The target is a glyoxalase from Streptomyces.

Target sequence: MTILKTYARLWTEDLDRALPLLEQLTGAQVDLRLTFHAVELAALGDFLVIAGPADERAKYAHASATVVVDDLDDLRTTLTAAGATVTTPTTAGPTGRFLYARHLDGAEIEYVEWTPELRRRLLGR

Starting minibinder: SLSEEDQEFLANLFKDMYKAFMEVVEEMKASGEADSEEGKERIAEQYQNMLSFYYSMVERLANQ

Backbone model:
Amino acid sequence: MTILKTYARLWTEDLDRALPLLEQLTGAQVDLRLTFHAVELAALGDFLVIAGPADERAKYAHASATVVVDDLDDLRTTLTAAGATVTTPTTAGPTGRFLYARHLDGAEIEYVEWTPELRRRLLGR
Amino acid sequence: SLSEEDQEFLANLFKDMYKAFMEVVEEMKASGEADSEEGKERIAEQYQNMLSFYYSMVERLANQ
């Protein structure tokens, strides 16, 4: 399996207030924007911005990154063989399948396998 | 209005999303989780999230 993209997570109250500086800094435009439960998510450059009320966005603060891979099942096997704990089981979300895992060192990451058509739209491959 | 290219993207997107959803459902059935009330609620929630995202994409592309 291969890591295709790594996003640093950012949390904000107001997505529209946060985006202008990030657009200026990265030179990029938002290429994915969606609502999931009570938060909005926006992908821009190497940032994933999670916006919503404090109690709602806090639900996502335990994970430091979102990492897109080409094979989530192979990733899960590799992680568990290395002693990581799957903290959220494989789940179908709006962009494909995802899971959360806590590494032995305590780092927690969301791992995502994008659907083929979305992957092609966002990465060209 | 939706271009032919947008219609093809949306059709492939939905097919991909449904396949991913069914893969998770099959895993939940194999583990026995799909038989619990909590598991049934998770399946329904995942399906609703899929539809909500798909509809939002249709609306966004139709308004361009």
């Amino acid at each position: 399996m291969t890591i295709l993209k790594t996003y640093a997570r950012l949390w904000t109250e107001d997505l529209d207030r946060a985006l202008p500086l990030l657009e200026q800094l990265t030179g990029a435009q938002v290429d994915l924007r969606l609502t999931f439960h009570a938060v909005e998510l926006a992908a821009l450059g190497d940032f994933l911005v999670i916006a919503g009320p404090a109690d709602e966005r806090a639900k996502y603060a335990h994970a430091s990154a979102t990492v897109v891979v080409d094979d989530l099942d192979d990733l899960r096997t590799t992680l568990t063989a290395a002693g990581a704990t799957v903290t959220t089981p494989t789940t179908a979300g709006p962009t494909g399948r995802f899971l959360y895992a806590r590494h032995l060192d305590g780092a927690e990451i969301e791992y995502v396998e994008w659907t083929p058509e979305l992957r092609r739209r966002l990465l060209g491959r | 209005s939706l271009s032919e290219e947008d219609q093809e993207f949306l059709a492939n997107l939905f097919k991909d999303m449904y396949k991913a959803f069914m893969e998770v459902v099959e895993e939940m059935k194999a583990s026995g989780e799909a038989d619990s009330e909590e598991g049934k609620e998770r399946i329904a929630e995942q399906y609703q999230n899929m539809l909500s995202f798909y509809y939002s994409m249709v609306e966004r592309l139709a308004n361009q």

All structures here are computed, and every verdict on binding comes from a prediction about the modelled interface, not from a measurement.

Design 1 changes binder phenylalanine 9 to glutamate, aspartate 16 to threonine and asparagine 49 to tyrosine. On the target, Phe9 rests against Glu117 and Arg121, Asp16 meets Thr115, Pro116 and the Glu117 backbone, and Asn49 touches Phe36. The result is a large predicted loss. No reliable binding pose emerges, so the cause is unclear, and the starting design remains the reference.

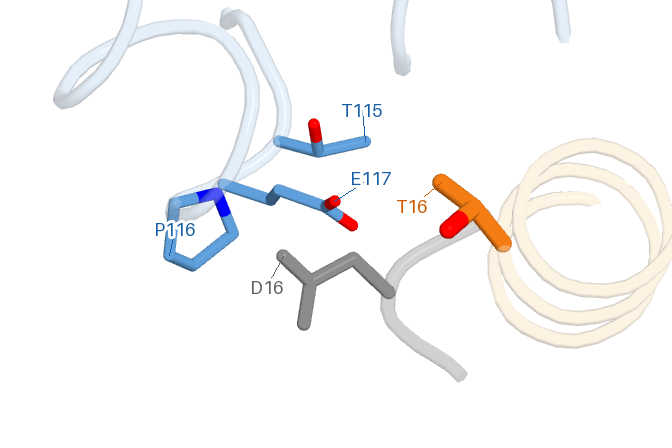
Aspartate 16 to threonine near target Thr115, Pro116 and Glu117, with the old side chain gray, the new one orange and target residues blue. These views use one predicted model apiece and draw its polar contacts as dashes; the text goes by what most predictions agree on, which may be fewer bonds.

Design 2 takes phenylalanine 9 to tyrosine, glutamate 23 to arginine and glutamate 27 to aspartate. Phe9 lies on target Glu117 and Arg121, while Glu23 and Glu27 form salt bridges with target Arg97 and Arg76, respectively. The predicted loss is large. Tyr9 adds a hydrogen bond to Arg121 and Arg23 pairs with target Asp73 and Glu113, but both original bridges disappear. Placing Arg23 beside the equally positive Arg97 may contribute.

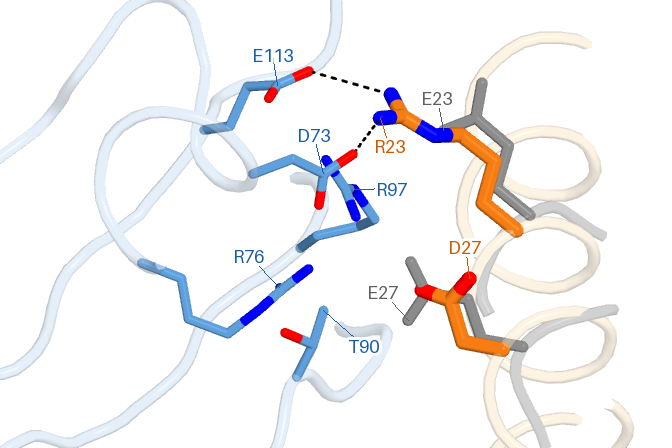
Glutamate 23 to arginine and glutamate 27 to aspartate, with target Asp73, Arg76, Arg97 and Glu113.

Design 3 turns valine 24 to tyrosine and glutamate 27 to glutamine. Val24 nestles among target Thr90, Thr91, Ala92 and Arg97, and Glu27 pairs with target Arg76. A large predicted loss follows, with no dependable pose. The tyrosine ring may be too bulky for that niche.

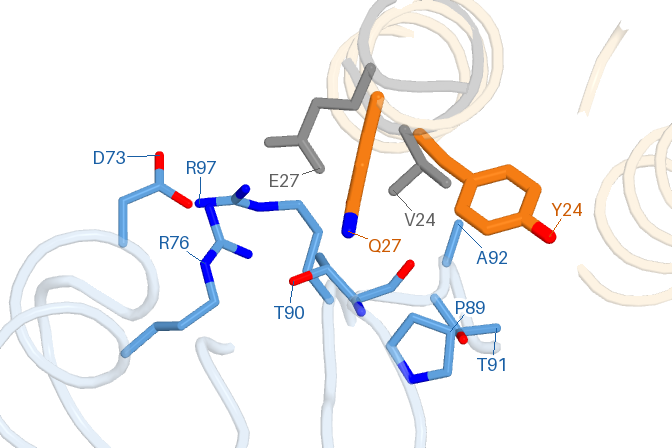
Valine 24 to tyrosine and glutamate 27 to glutamine, overlaid near target Arg76, Thr90, Thr91 and Ala92.

Design 4 edits methionine 50 to glutamine and serine 52 to aspartate, neither of which starts with a consistent target contact. This is a predicted gain, and the design becomes the reference. Gln50 lies against target Gly93 and hydrogen-bonds to its backbone, while Asp52 makes no lasting contact. An amide suits exposed loop backbone, making Gln50 the likelier contributor, though the edits are not separated.

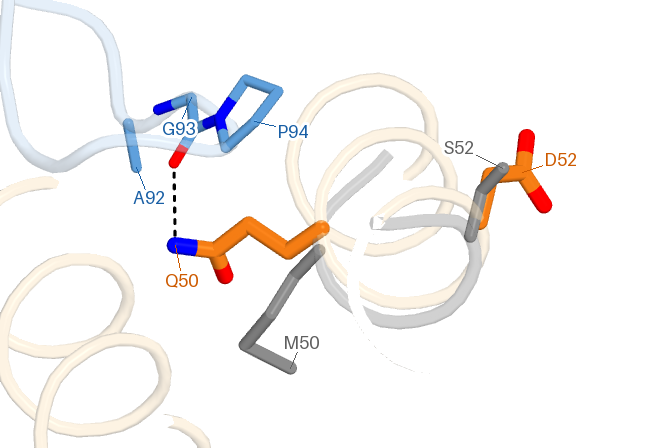
Methionine 50 to glutamine and serine 52 to aspartate, with target Ala92, Gly93 and Pro94.

Design 5 changes aspartate 16 to glutamate, glutamine 46 to methionine and serine 56 to glutamine. Asp16 meets target Thr115, Pro116 and the Glu117 backbone, Gln46 touches target Thr91 and bonds to the Ala92 backbone, and Ser56 has no regular partner. Together they give a predicted gain, and all three join the reference. Glu16 keeps the old contacts and adds a salt bridge to target Arg120. Met46 still covers Thr91 and Ala92 without the hydrogen bond, and Gln56 bonds to the backbone of target Thr35. Longer reach at 16 and 56 plausibly helps.

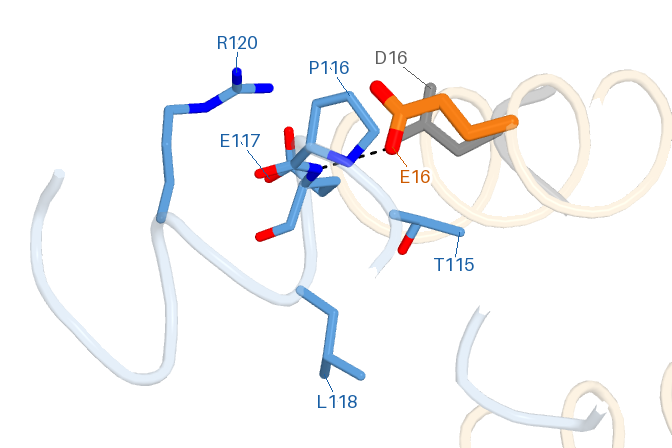
Aspartate 16 to glutamate beside target Thr115, Pro116, Glu117 and Arg120.

Design 6 swaps lysine 40 to arginine and arginine 42 to lysine. Lys40 has no stable contact, whereas Arg42 hydrogen-bonds to target Thr91 and the Thr90 backbone. The prediction is essentially unchanged, so the reference stays. Arg40 finds no partner and Lys42 simply leans on Thr91, suggesting that those hydrogen bonds are dispensable when a long, positive side chain remains.

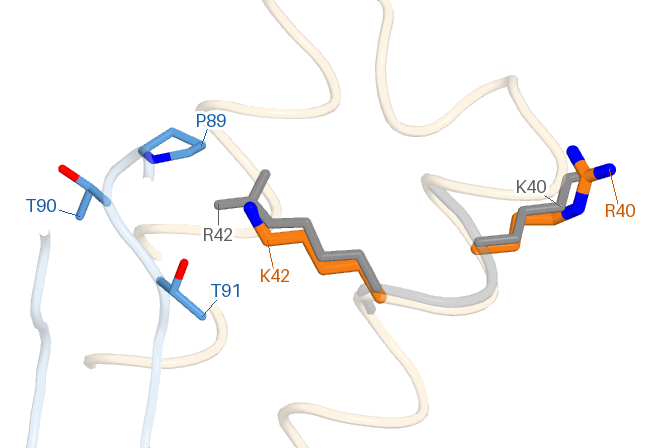
Arginine 42 to lysine and lysine 40 to arginine, with target Pro89, Thr90 and Thr91.

Design 7 combines methionine 17 to leucine, asparagine 49 to aspartate and glutamine 56 to glycine. On the target, Met17 grazes Pro94 and Thr115, Asn49 touches Phe36 and now bonds to His37, and Gln56 holds Thr35. The design takes a large predicted loss and finds no trustworthy pose. Glycine removes the side chain that reaches Thr35 and may also loosen the binder's second helix.

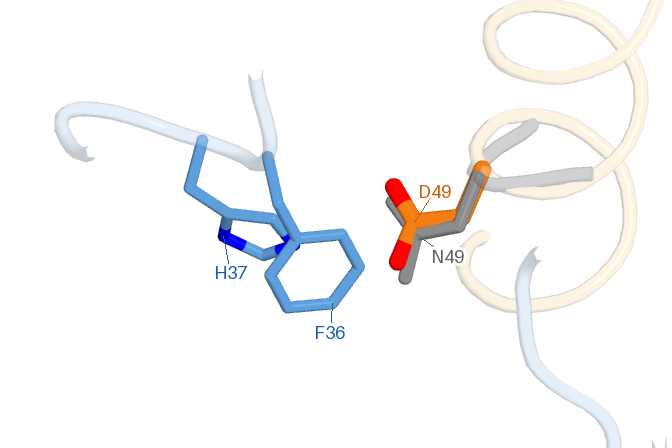
Asparagine 49 to aspartate, overlaid beside target Phe36 and His37.

Design 8 trims valine 24 to alanine and glutamate 45 to threonine. Val24 fills the niche by target Thr90, Thr91, Ala92 and Arg97, while Glu45 only brushes target His37. Again the predicted loss is large and the pose uncertain. Taken with design 3, this hints that position 24 needs a side chain of about valine's size.

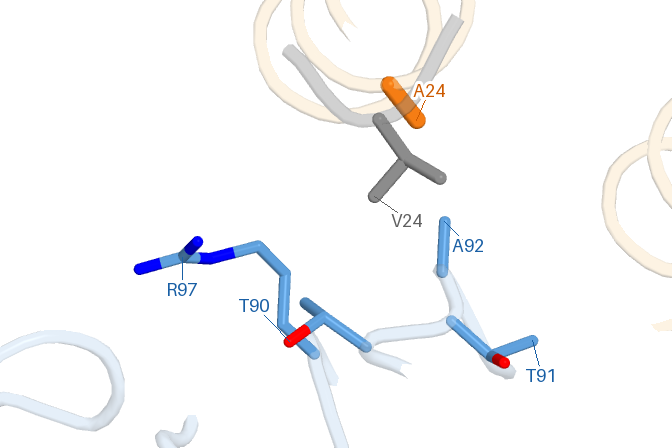
Valine 24 to alanine, overlaid among target Thr90, Thr91, Ala92 and Arg97.

Design 9 takes phenylalanine 9 to leucine, asparagine 12 to serine and asparagine 49 to leucine. Phe9 and Asn12 both touch target Glu117, Phe9 also meets Arg121, and Asn49 engages target Phe36 and His37. The outcome is a large predicted loss. Both leucines keep their neighbours, but Leu49 cannot hydrogen-bond and Ser12 hardly reaches Glu117. Despite new contacts elsewhere, binder Gln50 leaves target Gly93 and binder Phe53 leaves target Leu32, so the cost may be spread across the interface.

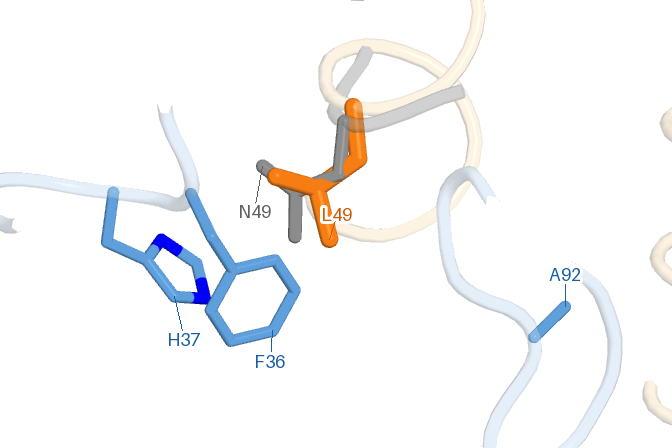
Asparagine 49 to leucine near target Phe36, His37 and Ala92.

Design 10 changes glutamate 23 to aspartate, glutamate 27 to tyrosine and glutamate 45 to glycine. Glu23 pairs with target Arg97, Glu27 now sits near target Asp73 without its earlier bridge, and Glu45 skims target His37. These edits bring a large predicted loss. The binder docks differently, with Asp23 bonding to target Ser64, Tyr27 against target Ile3, Leu79 and His103, and Gly45 free. Losing the Arg97 bridge may help unseat the original pose.

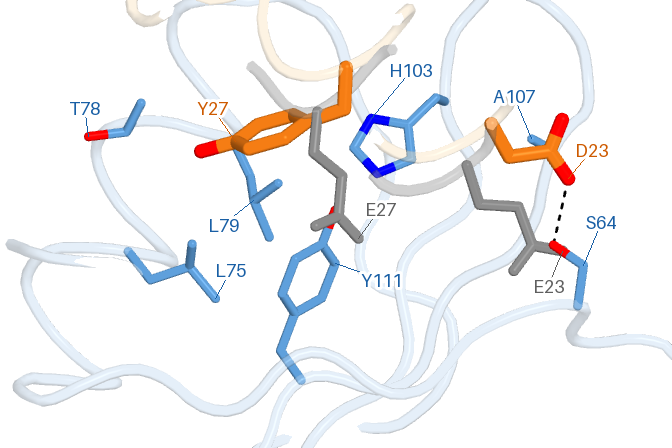
Glutamate 27 to tyrosine and glutamate 23 to aspartate, overlaid near target Ser64, Leu79, His103 and Ala107.

Design 11 edits glutamate 16 to leucine and phenylalanine 53 to leucine. Glu16 bonds to target Arg120 and the Glu117 backbone, and Phe53 covers target Leu32, Leu34 and Pro94. A large predicted loss results, without a credible pose. Leucine cannot replace the carboxylate's polar bonds, and it probably covers the hydrophobic patch less well than the ring.

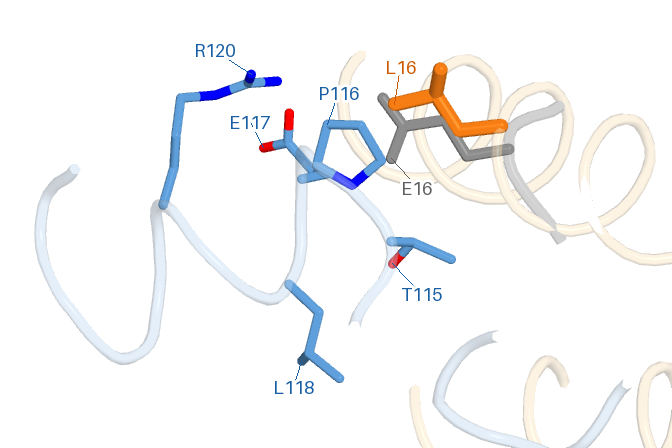
Glutamate 16 to leucine, overlaid beside target Pro116, Glu117 and Arg120.

Design 12 turns glutamate 16 to arginine and glutamate 23 to leucine. These glutamates pair with target Arg120 and Arg97, respectively. The model returns a large predicted loss and no settled pose. Neither replacement can keep its salt bridge, and Arg16 would probably repel Arg120.

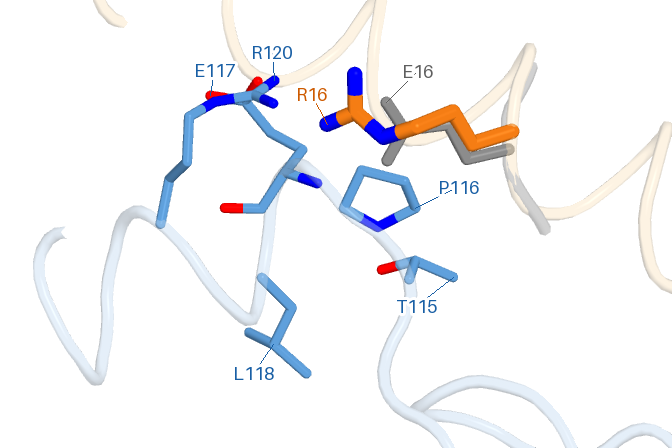
Glutamate 16 to arginine, overlaid beside target Pro116, Glu117 and Arg120.

Design 13 combines glutamate 27 to lysine, glutamine 56 to tryptophan and arginine 60 to leucine. Glu27 lies near negative target Asp73, while Gln56 and Arg60 bond to the backbone of target Thr35 and Arg33. The predicted loss is large, and no pose is convincing. Any benefit of lysine near Asp73 may be outweighed by giving up the bonds along the target strand.

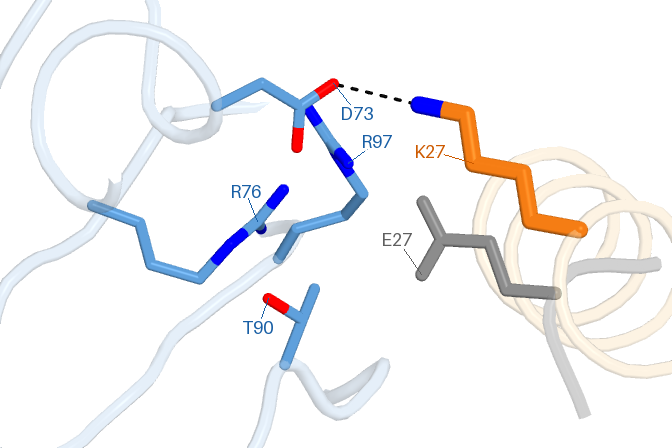
Glutamate 27 to lysine near target Asp73, Arg76 and Arg97.

Design 14 changes asparagine 12 to aspartate, glutamate 16 to isoleucine and arginine 42 to glutamate. On the target, Asn12 touches Glu117, Glu16 holds Glu117 and Arg120, and Arg42 bonds to Thr90 and Thr91. It comes out as a large predicted loss with an unresolved pose. Asp12 may repel Glu117, and Ile16 cannot pair with Arg120.

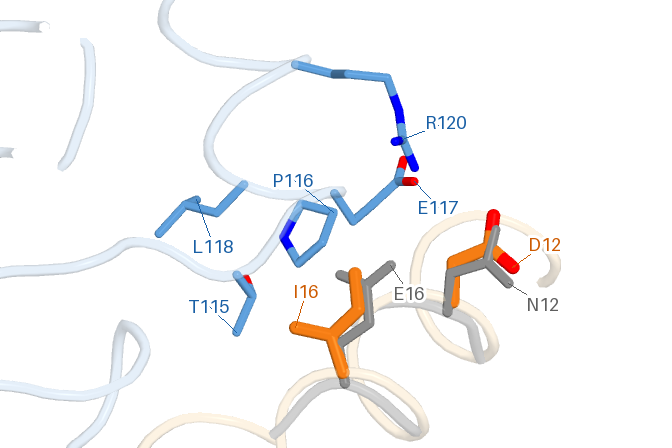
Glutamate 16 to isoleucine and asparagine 12 to aspartate, overlaid near target Glu117 and Arg120.

Design 15 takes phenylalanine 9 to tyrosine, alanine 20 to arginine and glutamine 50 to histidine. Phe9 rests on target Glu117 and Arg121, Ala20 on target Arg97, and Gln50 on target Gly93. There is a large predicted loss, and the binder's placement is unreliable. Arg20 is one suspect, since it puts bulk and positive charge against Arg97.

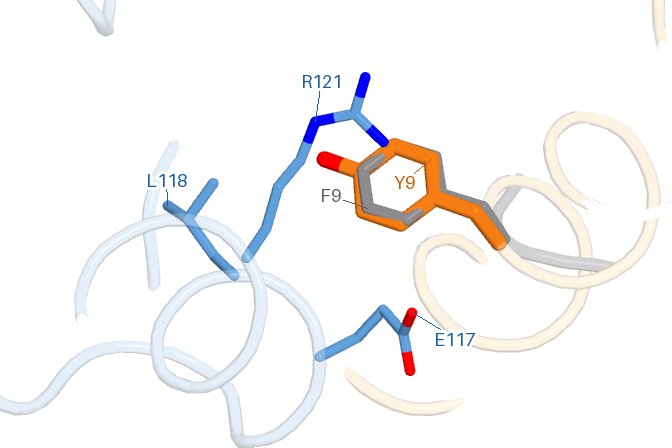
Phenylalanine 9 to tyrosine, overlaid near target Glu117, Leu118 and Arg121.

Design 16 edits arginine 42 to serine and glutamine 50 to leucine. Arg42 bonds to target Thr90 and Thr91, and Gln50 to the target Gly93 backbone. The pair produces a large predicted loss. Neither new residue keeps a contact, and binder Glu16 loses its bridge to target Arg120, although binder Glu45 gains a bond to target His37. Releasing this target loop at both positions probably matters.

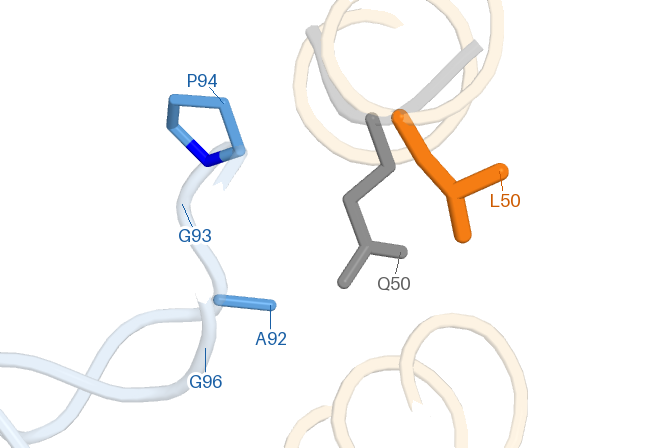
Glutamine 50 to leucine near target Ala92, Gly93 and Pro94.

The best overall is design 5, a predicted gain over the start with a confidently modelled interface. It carries Glu16, Met46, Gln50, Asp52 and Gln56.

Final sequence: SLSEEDQEFLANLFKEMYKAFMEVVEEMKASGEADSEEGKERIAEMYQNQLDFYYQMVERLANQ

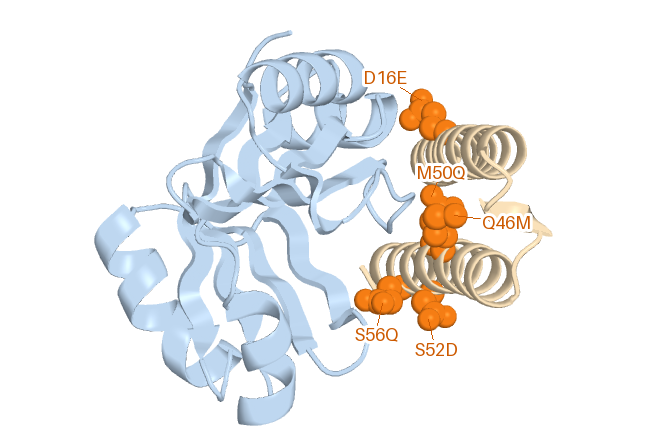
The final complex, with the target pale blue, the binder pale orange and side chains that differ from the start as orange spheres.

Because edits always come in groups, preferences at single positions are inferences. On the binder's first helix, the predictions favor glutamates at 16 and 23 facing target Arg120 and Arg97, phenylalanine at 9 against target Glu117 and Arg121, a small residue at 20, and a valine-sized one at 24 against target Thr90 to Ala92.

On the second helix, they favor a long, positive side chain at 42, methionine at 46 over target Thr91 and Ala92, and phenylalanine at 53 on target Leu32, Leu34 and Pro94. Polar side chains complete the interface: Asn49 reaches target His37, and Gln50, Gln56 and Arg60 reach the backbone of target Gly93, Thr35 and Arg33. The predictions argue against positive charge facing Arg97 or Arg120, much larger or smaller residues at 24, glycine in the second helix, and hydrophobic replacements for the side chains that bond to target backbone from 16, 50, 56 and 60.